# Designing a nanobody against TusD

This site on TusD, a subunit of a bacterial sulfurtransferase complex, is largely polar: a glutamate-bearing helix runs into a loop, with a few hydrophobic side chains nearby. Water already solvates polar groups well, so a binder must compensate for the water it displaces.

Target sequence: MRLTILVQCPPQAYSDSLNALNFSAAALKRGHSIDKVFFYGDGVYTAGAQTAAAQDDKSVSELWQNFIEENSIDALVCISSATQRGIIDDERFSRTNTNNMTCLPCYRIAGLGELIDAYQQGHRLIQFH

Starting nanobody: QVQLQESGGGLVQPGGSLRLSCAASGRTSRTDIMGWFRQAPGKGREFVASINWRGSLIDYTDSVKGRFTISRDNAKNTMYLQMNNLKPEDTATYYCARKDFGQLVREVSDYDHWGQGTQVTVSS

A model of the two together, with the target as the first chain:
């Protein structure tokens, strides 16, 4: 089964974000494929590089980064949600950053058209709030 | 813009070894998949091996399992194919290929970027 995972919950909503991650990992272990993980709304903070997490445990953002890199996941960040929240894909100027949060390199900023394409291709959409 | 350049091909006797390199230039997403394909004269390109950025996912075509080892050195932005116990059937032009993310796949059409190829000839 080809899945597209939608993540609206921020990394600070630890339980909700971790549930989405654990579902995604379990889906791969069961032999499903993940076409995309799409972060939107407050979920886009998951992709931000500069916000220090509490040091108690691994941050959910770090767990997502490891999952994405280990499994070559197509991880998308909604362009309008990111813009509203100051998250930019500024790789050419990332070393000259000012006040904006840099998107981690394993994410790409994309529009809603990518999600519509997944739906039209018959992917199963699973949403986490 | 990703550019790929293979090297390390040559003429070798059956049972010998070669190591191919694929130097990549350009931006990495840390989710890319790189692969090796080969093309014998008069035949289509066929899948040999693939590896994700972390090296946590690796795939080989059956005819090379146990003889070929794919690896990558991300600090040098270079992928390798160690080919041991080479056979005349391994004679081909070897190509490296890259796709930006997704599952390990074996189809030529799934890869976005290609090198120019390096010749491997196995003959006595």
């Amino acid at each position: 089964m080809r899945l597209t995972i939608l993540v609206q919950c921020p990394p600070q909503a630890y339980s909700d974000s971790l549930n989405a991650l654990n579902f995604s990992a379990a889906a791969l272990k069961r032999g499903h494929s993940i076409d995309k993980v799409f972060f939107y709304g407050d979920g886009v903070y998951t992709a931000g590089a500069q916000t220090a997490a509490a040091q108690d445990d691994k941050s959910v953002s770090e767990l997502w980064q490891n999952f994405i890199e280990e499994n070559s996941i197509d991880a998308l960040v909604c362009i309008s949600s990111a813009t509203q929240r100051g998250i930019i894909d500024d790789e050419r100027f990332s070393r000259t950053n000012t006040n904006n949060m840099t998107c981690l390199p394993c994410y790409r900023i994309a529009g809603l058209g990518e999600l519509i394409d997944a739906y039209q291709q018959g992917h199963r959409l699973i949403q986490f709030h | 813009q990703v550019q790929l350049q293979e090297s390390g091909g040559g003429l070798v006797q059956p049972g010998g070894s070669l190591r191919l390199s694929c130097a990549a230039s350009g931006r990495t997403s840390r989710t890319d998949i790189m692969g090796w394909f080969r093309q014998a004269p008069g035949k289509g390109r066929e899948f040999v091996a693939s590896i994700n950025w972390r090296g946590s996912l690796i795939d080989y075509t059956d005819s090379v399992k146990g003889r070929f080892t794919i690896s990558r050195d991300n600090a040098k932005n270079t992928m390798y194919l160690q080919m041991n116990n080479l056979k005349p059937e391994d004679t081909a032009t070897y190509y490296c290929a890259r796709k930006d993310f997704g599952q390990l796949v074996r189809e030529v059409s799934d890869y976005d970027h290609w090198g120019q190829g390096t010749q491997v000839t196995v003959s006595s």

Every binding verdict here rests on computed assessments of predicted structures, so neither structures nor outcomes are measured. Numbering runs sequentially along each chain, without an antibody scheme.

Initially, the binder's CDR1 lies against target I68, E69, S72 and C106 and reaches D89. CDR2 meets the target helix at N66 and E69 to N71, while CDR3 meets target S72 and D74. Each mutant is made from, and compared with, the template, meaning the best design so far.

1. The S29->N, S56->I, F101->Y mutant is predicted to bind better. Binder N29 gains a backbone hydrogen bond with target C106. I56 trades serine's hydrogen bond to the target E70 backbone for packing against that residue, and Y101 keeps its contact with target D74 while reaching R108. No single substitution can take the credit, and all three enter the template.

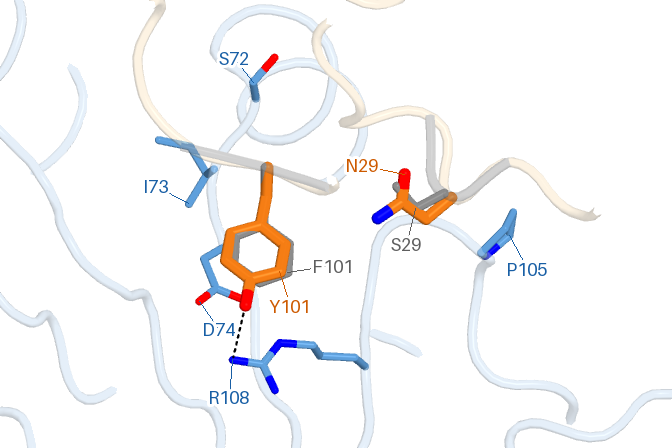
F101->Y and S29->N are shown with target S72, I73, D74, P105 and R108, with old side chains gray, new ones orange and target residues blue. Here and below, any dashes link polar atoms that lie close in one sampled model; the discussion ignores those that don't recur across predictions.

2. Introduced into CDR2, R54->Y gives a predicted affinity that is severely compromised. Binder R54 forms salt bridges with target E69 and E70 and a hydrogen bond to N66, whereas the mutant cannot be placed reliably. A neutral ring presumably cannot replace a positive charge beside two carboxylates. The template keeps R54.

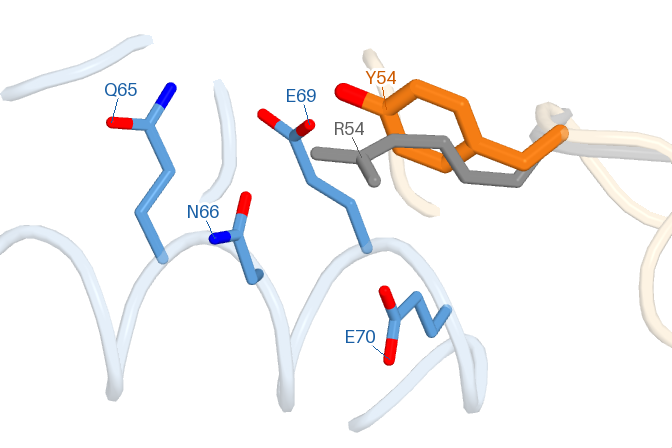
R54->Y is overlaid on the template's pose beside target N66, E69 and E70.

3. For N52->H, R54->S and G102->H together, the computed call is much weaker binding, and the template stands. In the template, binder N52 hydrogen-bonds to the target E70 backbone, R54 pairs with the glutamates, and G102 bonds backbone to backbone with target S72. With all three altered, no dependable binding mode emerges, and the blame cannot be divided.

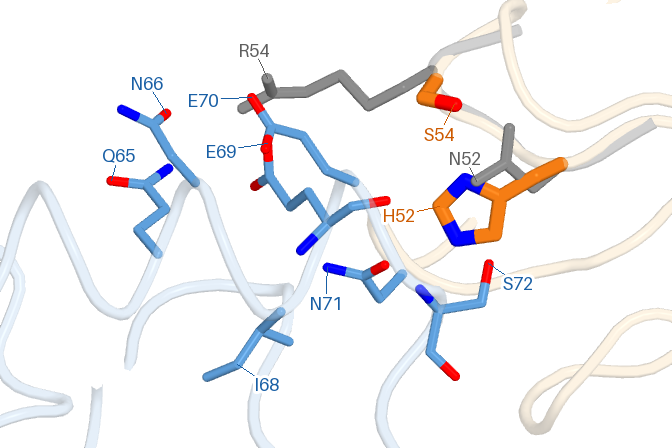
R54->S and N52->H are overlaid on the template's pose near target N66, E69, E70 and S72.

4. After G55->S, the binder shows a predicted gain in affinity. Neither residue at this CDR2 position holds a lasting contact with the target, but nearby binder N52 gains a hydrogen bond to target S72. Serine is less flexible than glycine and may settle the loop in a useful shape. S55 joins the template.

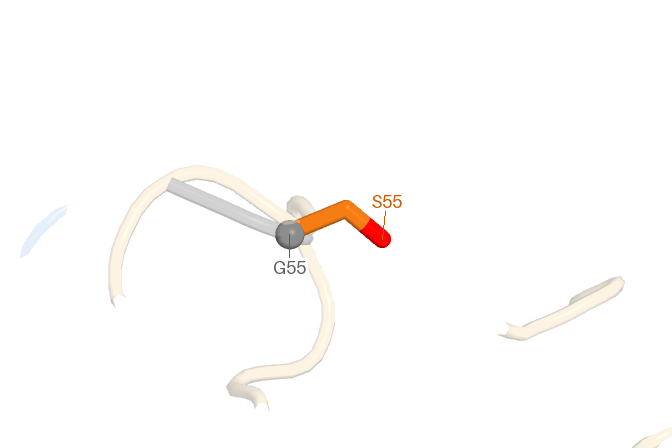
G55->S is shown with no target residue close enough to draw.

5. The T31->M mutant is expected to bind far worse and is dropped. Binder T31, in CDR1, nestles against target I68, S72 and C106, and its backbone hydrogen-bonds to S72. Methionine leaves the docking uncertain, suggesting that its longer chain does not fit this niche.

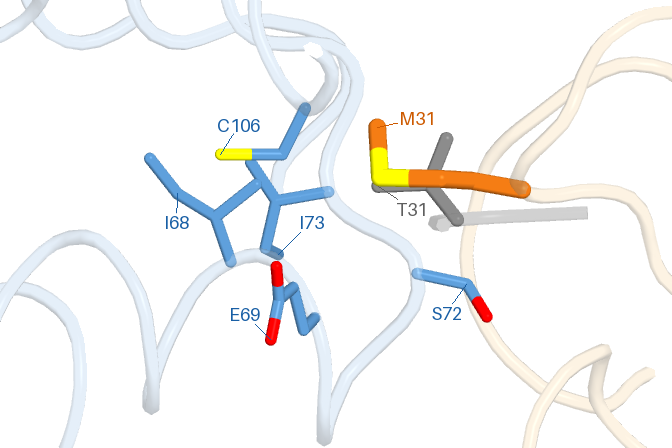
T31->M is shown among target I68, E69, S72, I73 and C106.

6. Introduced together, R30->K, T31->N and R54->K sharply reduce modelled affinity, so none is kept. Binder R30 normally rests on target E69 and P105, alongside the contacts made by T31 and R54, but this mutant finds no convincing placement. Both lysines retain a positive charge, so preserving charge alone is insufficient here, although N31 could account for the loss by itself.

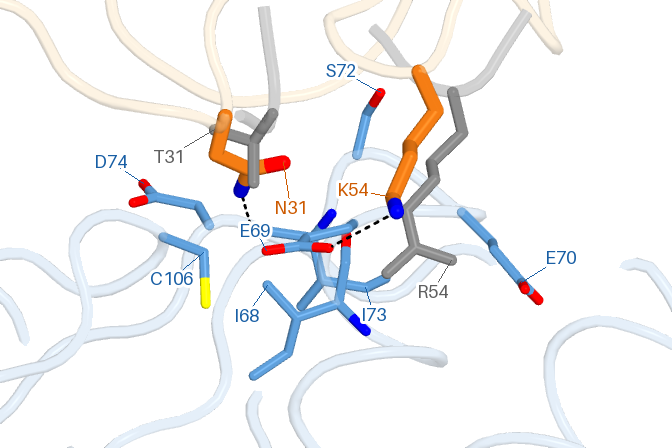
T31->N and R54->K are shown with target I68, E69, E70, S72 and C106.

7. For G102->A, the prediction is weaker binding than the template's. The backbone hydrogen bond from this CDR3 residue to target S72 gives way to a glancing contact, and binder R30 loses its packing against target P105. Even a methyl group seems to hinder the close approach or backbone shape that glycine allows. G102 stays.

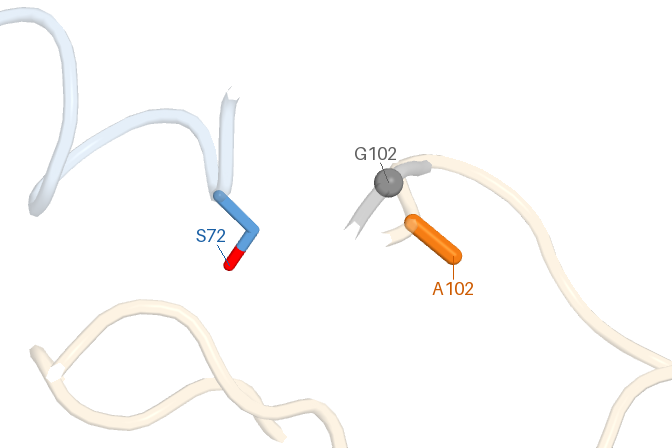
G102->A is shown beside target S72.

8. After I56->T, the binder shows a loss in computed affinity, and I56 is retained. Threonine hydrogen-bonds to the target E70 backbone in place of isoleucine's packing, while binder N52 loses its bond to target S72. A new hydrogen bond carries a desolvation cost, and this one apparently does not repay what is given up.

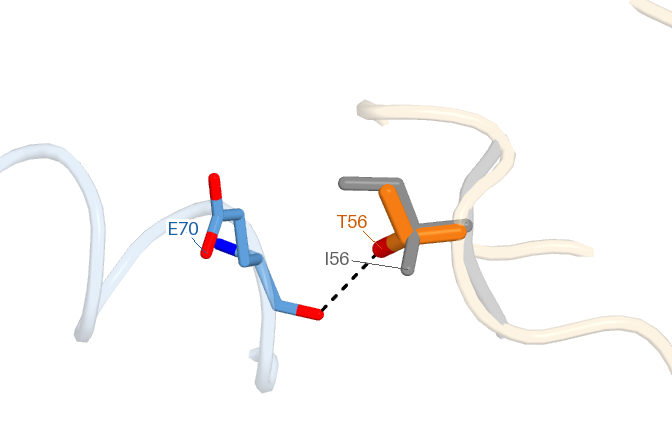
I56->T is shown beside target E70.

9. The L104->R mutant is predicted to bind better and becomes the template. Neither side chain engages the target consistently. Instead, neighboring binder Q103 gains hydrogen bonds to the backbones of target I34 and N71, while binder N29 loses its bond to target C106. The benefit looks indirect, perhaps arising from a repositioned CDR3.

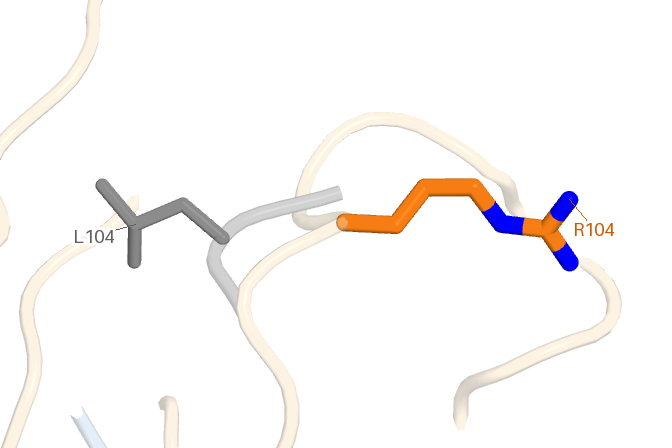
L104->R is shown with the old binder overlaid on the new pose and no target residue near enough to draw.

10. Introduced into the binder, I56->Y leaves predicted affinity about the same. Tyrosine lies against target E70 as isoleucine does. The position seems to have room for a ring without rewarding the extra bulk, and the template keeps isoleucine.

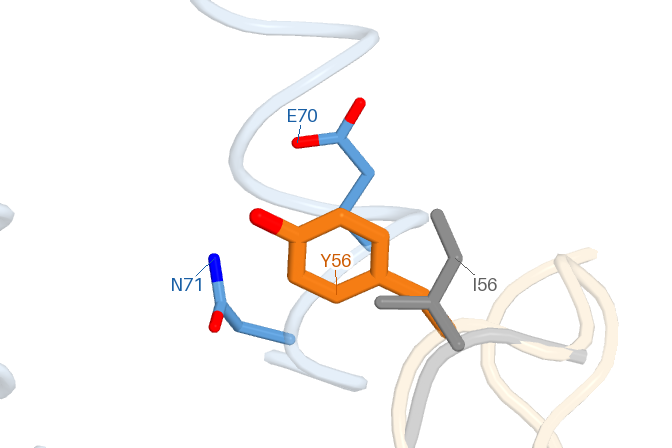
I56->Y is shown with target E70 and N71.

11. For T31->I, I56->V and G102->D, the computed verdict is greatly weakened binding, and the mutant is set aside. No trustworthy complex emerges. Isoleucine enlarges the residue facing target I68 and C106, valine shortens the one against target E70, and aspartate adds bulk and charge beside target S72. Earlier single substitutions make binder positions 31 and 102 the likelier culprits.

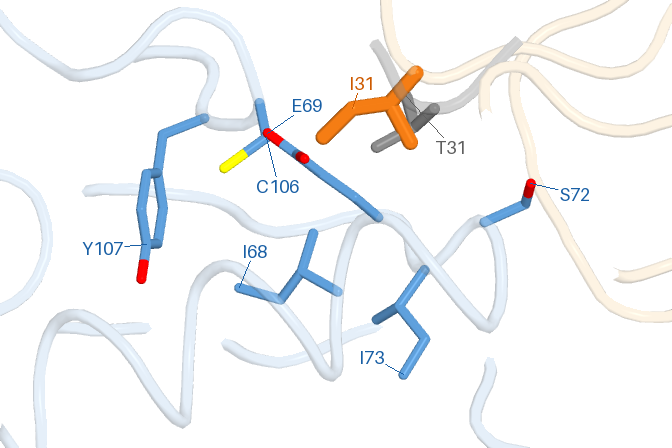
T31->I is overlaid on the template's pose near target I68, S72, C106 and Y107.

12. After G102->L, the binder shows a large drop in expected affinity. Glycine's backbone pairs with target S72, but with leucine the binder has no well-defined position. This fits the alanine result: space appears tight, and the larger side chain costs more. The template is unchanged.

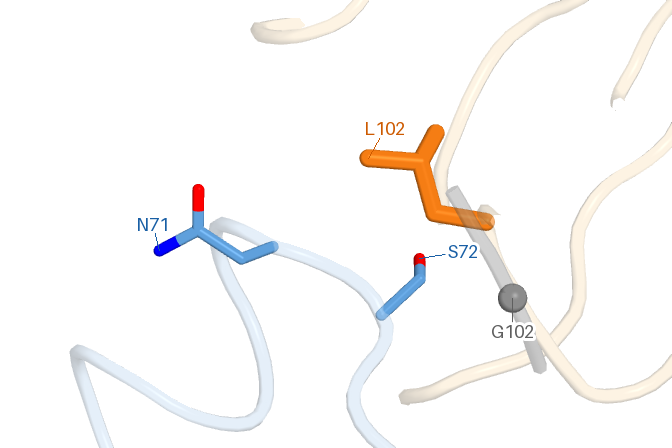
G102->L is overlaid on the template's pose beside target N71 and S72.

13. The T31->S, I33->H, I56->K mutant is modelled as binding far worse and is discarded. Binder S31 hydrogen-bonds to the target C106 backbone but lacks threonine's packing and its bond to target S72. H33 keeps isoleucine's contact with S72 and adds a hydrogen bond, K56 still lies against target E70, and binder Q103 loses its bond to target I34. The new polar contacts may not offset the lost packing, though no substitution is isolated.

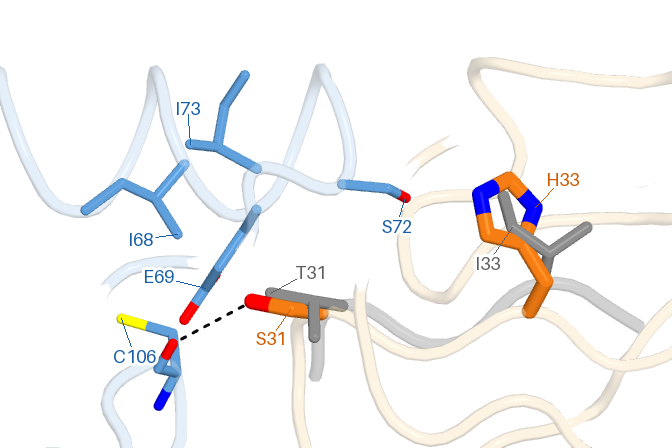
T31->S and I33->H are shown with target I68, S72 and C106.

14. Introduced together, N29->S, I56->D and L57->R roughly conserve predicted affinity, so the template stands. Binder position 29 loses a faint contact with target P105, and D56 puts a negative charge near target E70. R57 hydrogen-bonds to target N71, which leucine only grazes. Binder T31 also loses its packing on target C106, and N52 its bonds to target E69 and S72. R57 may compensate, but the contacts do not fully explain the tie.

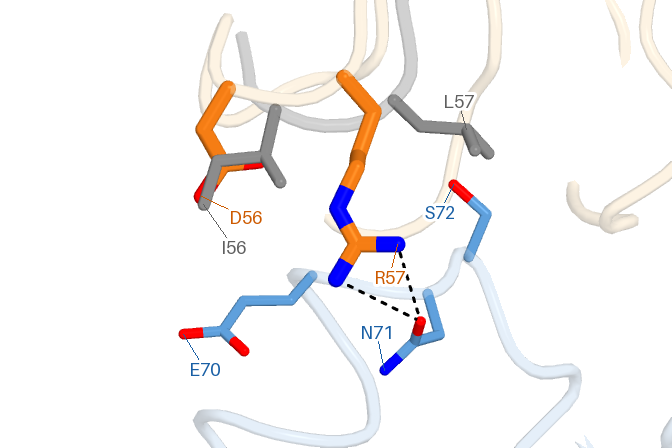
L57->R and I56->D are shown with target E70, N71 and S72.

15. For I56->L, the computed call is essentially unchanged binding. Leucine covers target E70 as its isomer does, so the exact branching seems unimportant here. I56 remains in the template.

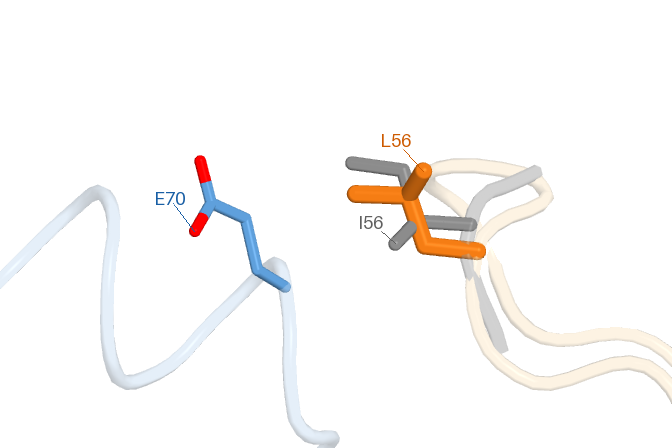
I56->L is shown beside target E70.

16. After N29->G, R54->D and Y101->Q, the binder shows a steep loss in predicted affinity, and none is carried forward. In the template, binder N29 only brushes target P105, while Y101 hydrogen-bonds to target D74 and lies against D74 and R108. The mutant has no reliable docking. Reversing binder R54's charge beside target E69 and E70 is a plausible cause, though the other substitutions may contribute.

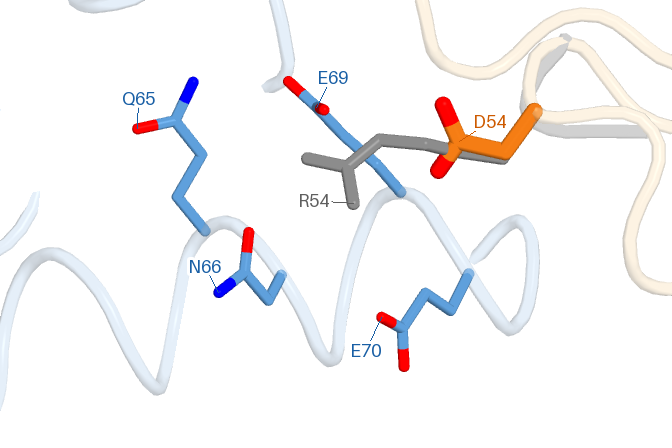
R54->D is overlaid on the template's pose beside target N66, E69 and E70.

The best design overall is mutant 9, which carries S29->N, G55->S, S56->I, F101->Y and L104->R. It is predicted to bind far better than the starting nanobody, and its interface is modelled with confidence.

Final sequence: QVQLQESGGGLVQPGGSLRLSCAASGRTNRTDIMGWFRQAPGKGREFVASINWRSILIDYTDSVKGRFTISRDNAKNTMYLQMNNLKPEDTATYYCARKDYGQRVREVSDYDHWGQGTQVTVSS

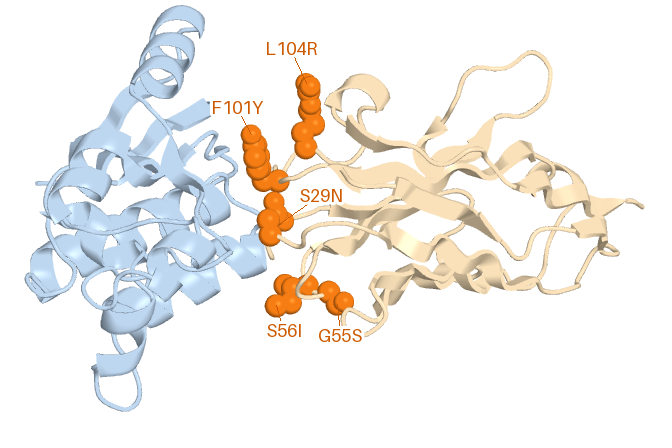
The whole final complex is shown with the target pale blue, the binder pale orange and side chains that differ from the start as orange spheres.

The predictions favor a binder built around three positions: arginine at 54 to pair with target E69 and E70, a compact threonine at 31 against target I68, S72 and C106, and glycine at 102 to meet the target S72 backbone. Binder N52, Y101 and Q103 surround these with hydrogen bonds, while R30 and I33 add packing. Binder position 56 is more permissive, with isoleucine, leucine and tyrosine serving about equally against target E70.

The predictions disfavor adding a side chain at binder position 102, lengthening the one at 31, removing the positive charge at 54, or shrinking 56 to threonine. They reward S55 and R104, which make no steady contact themselves and appear to help nearby binder residues hydrogen-bond to the target.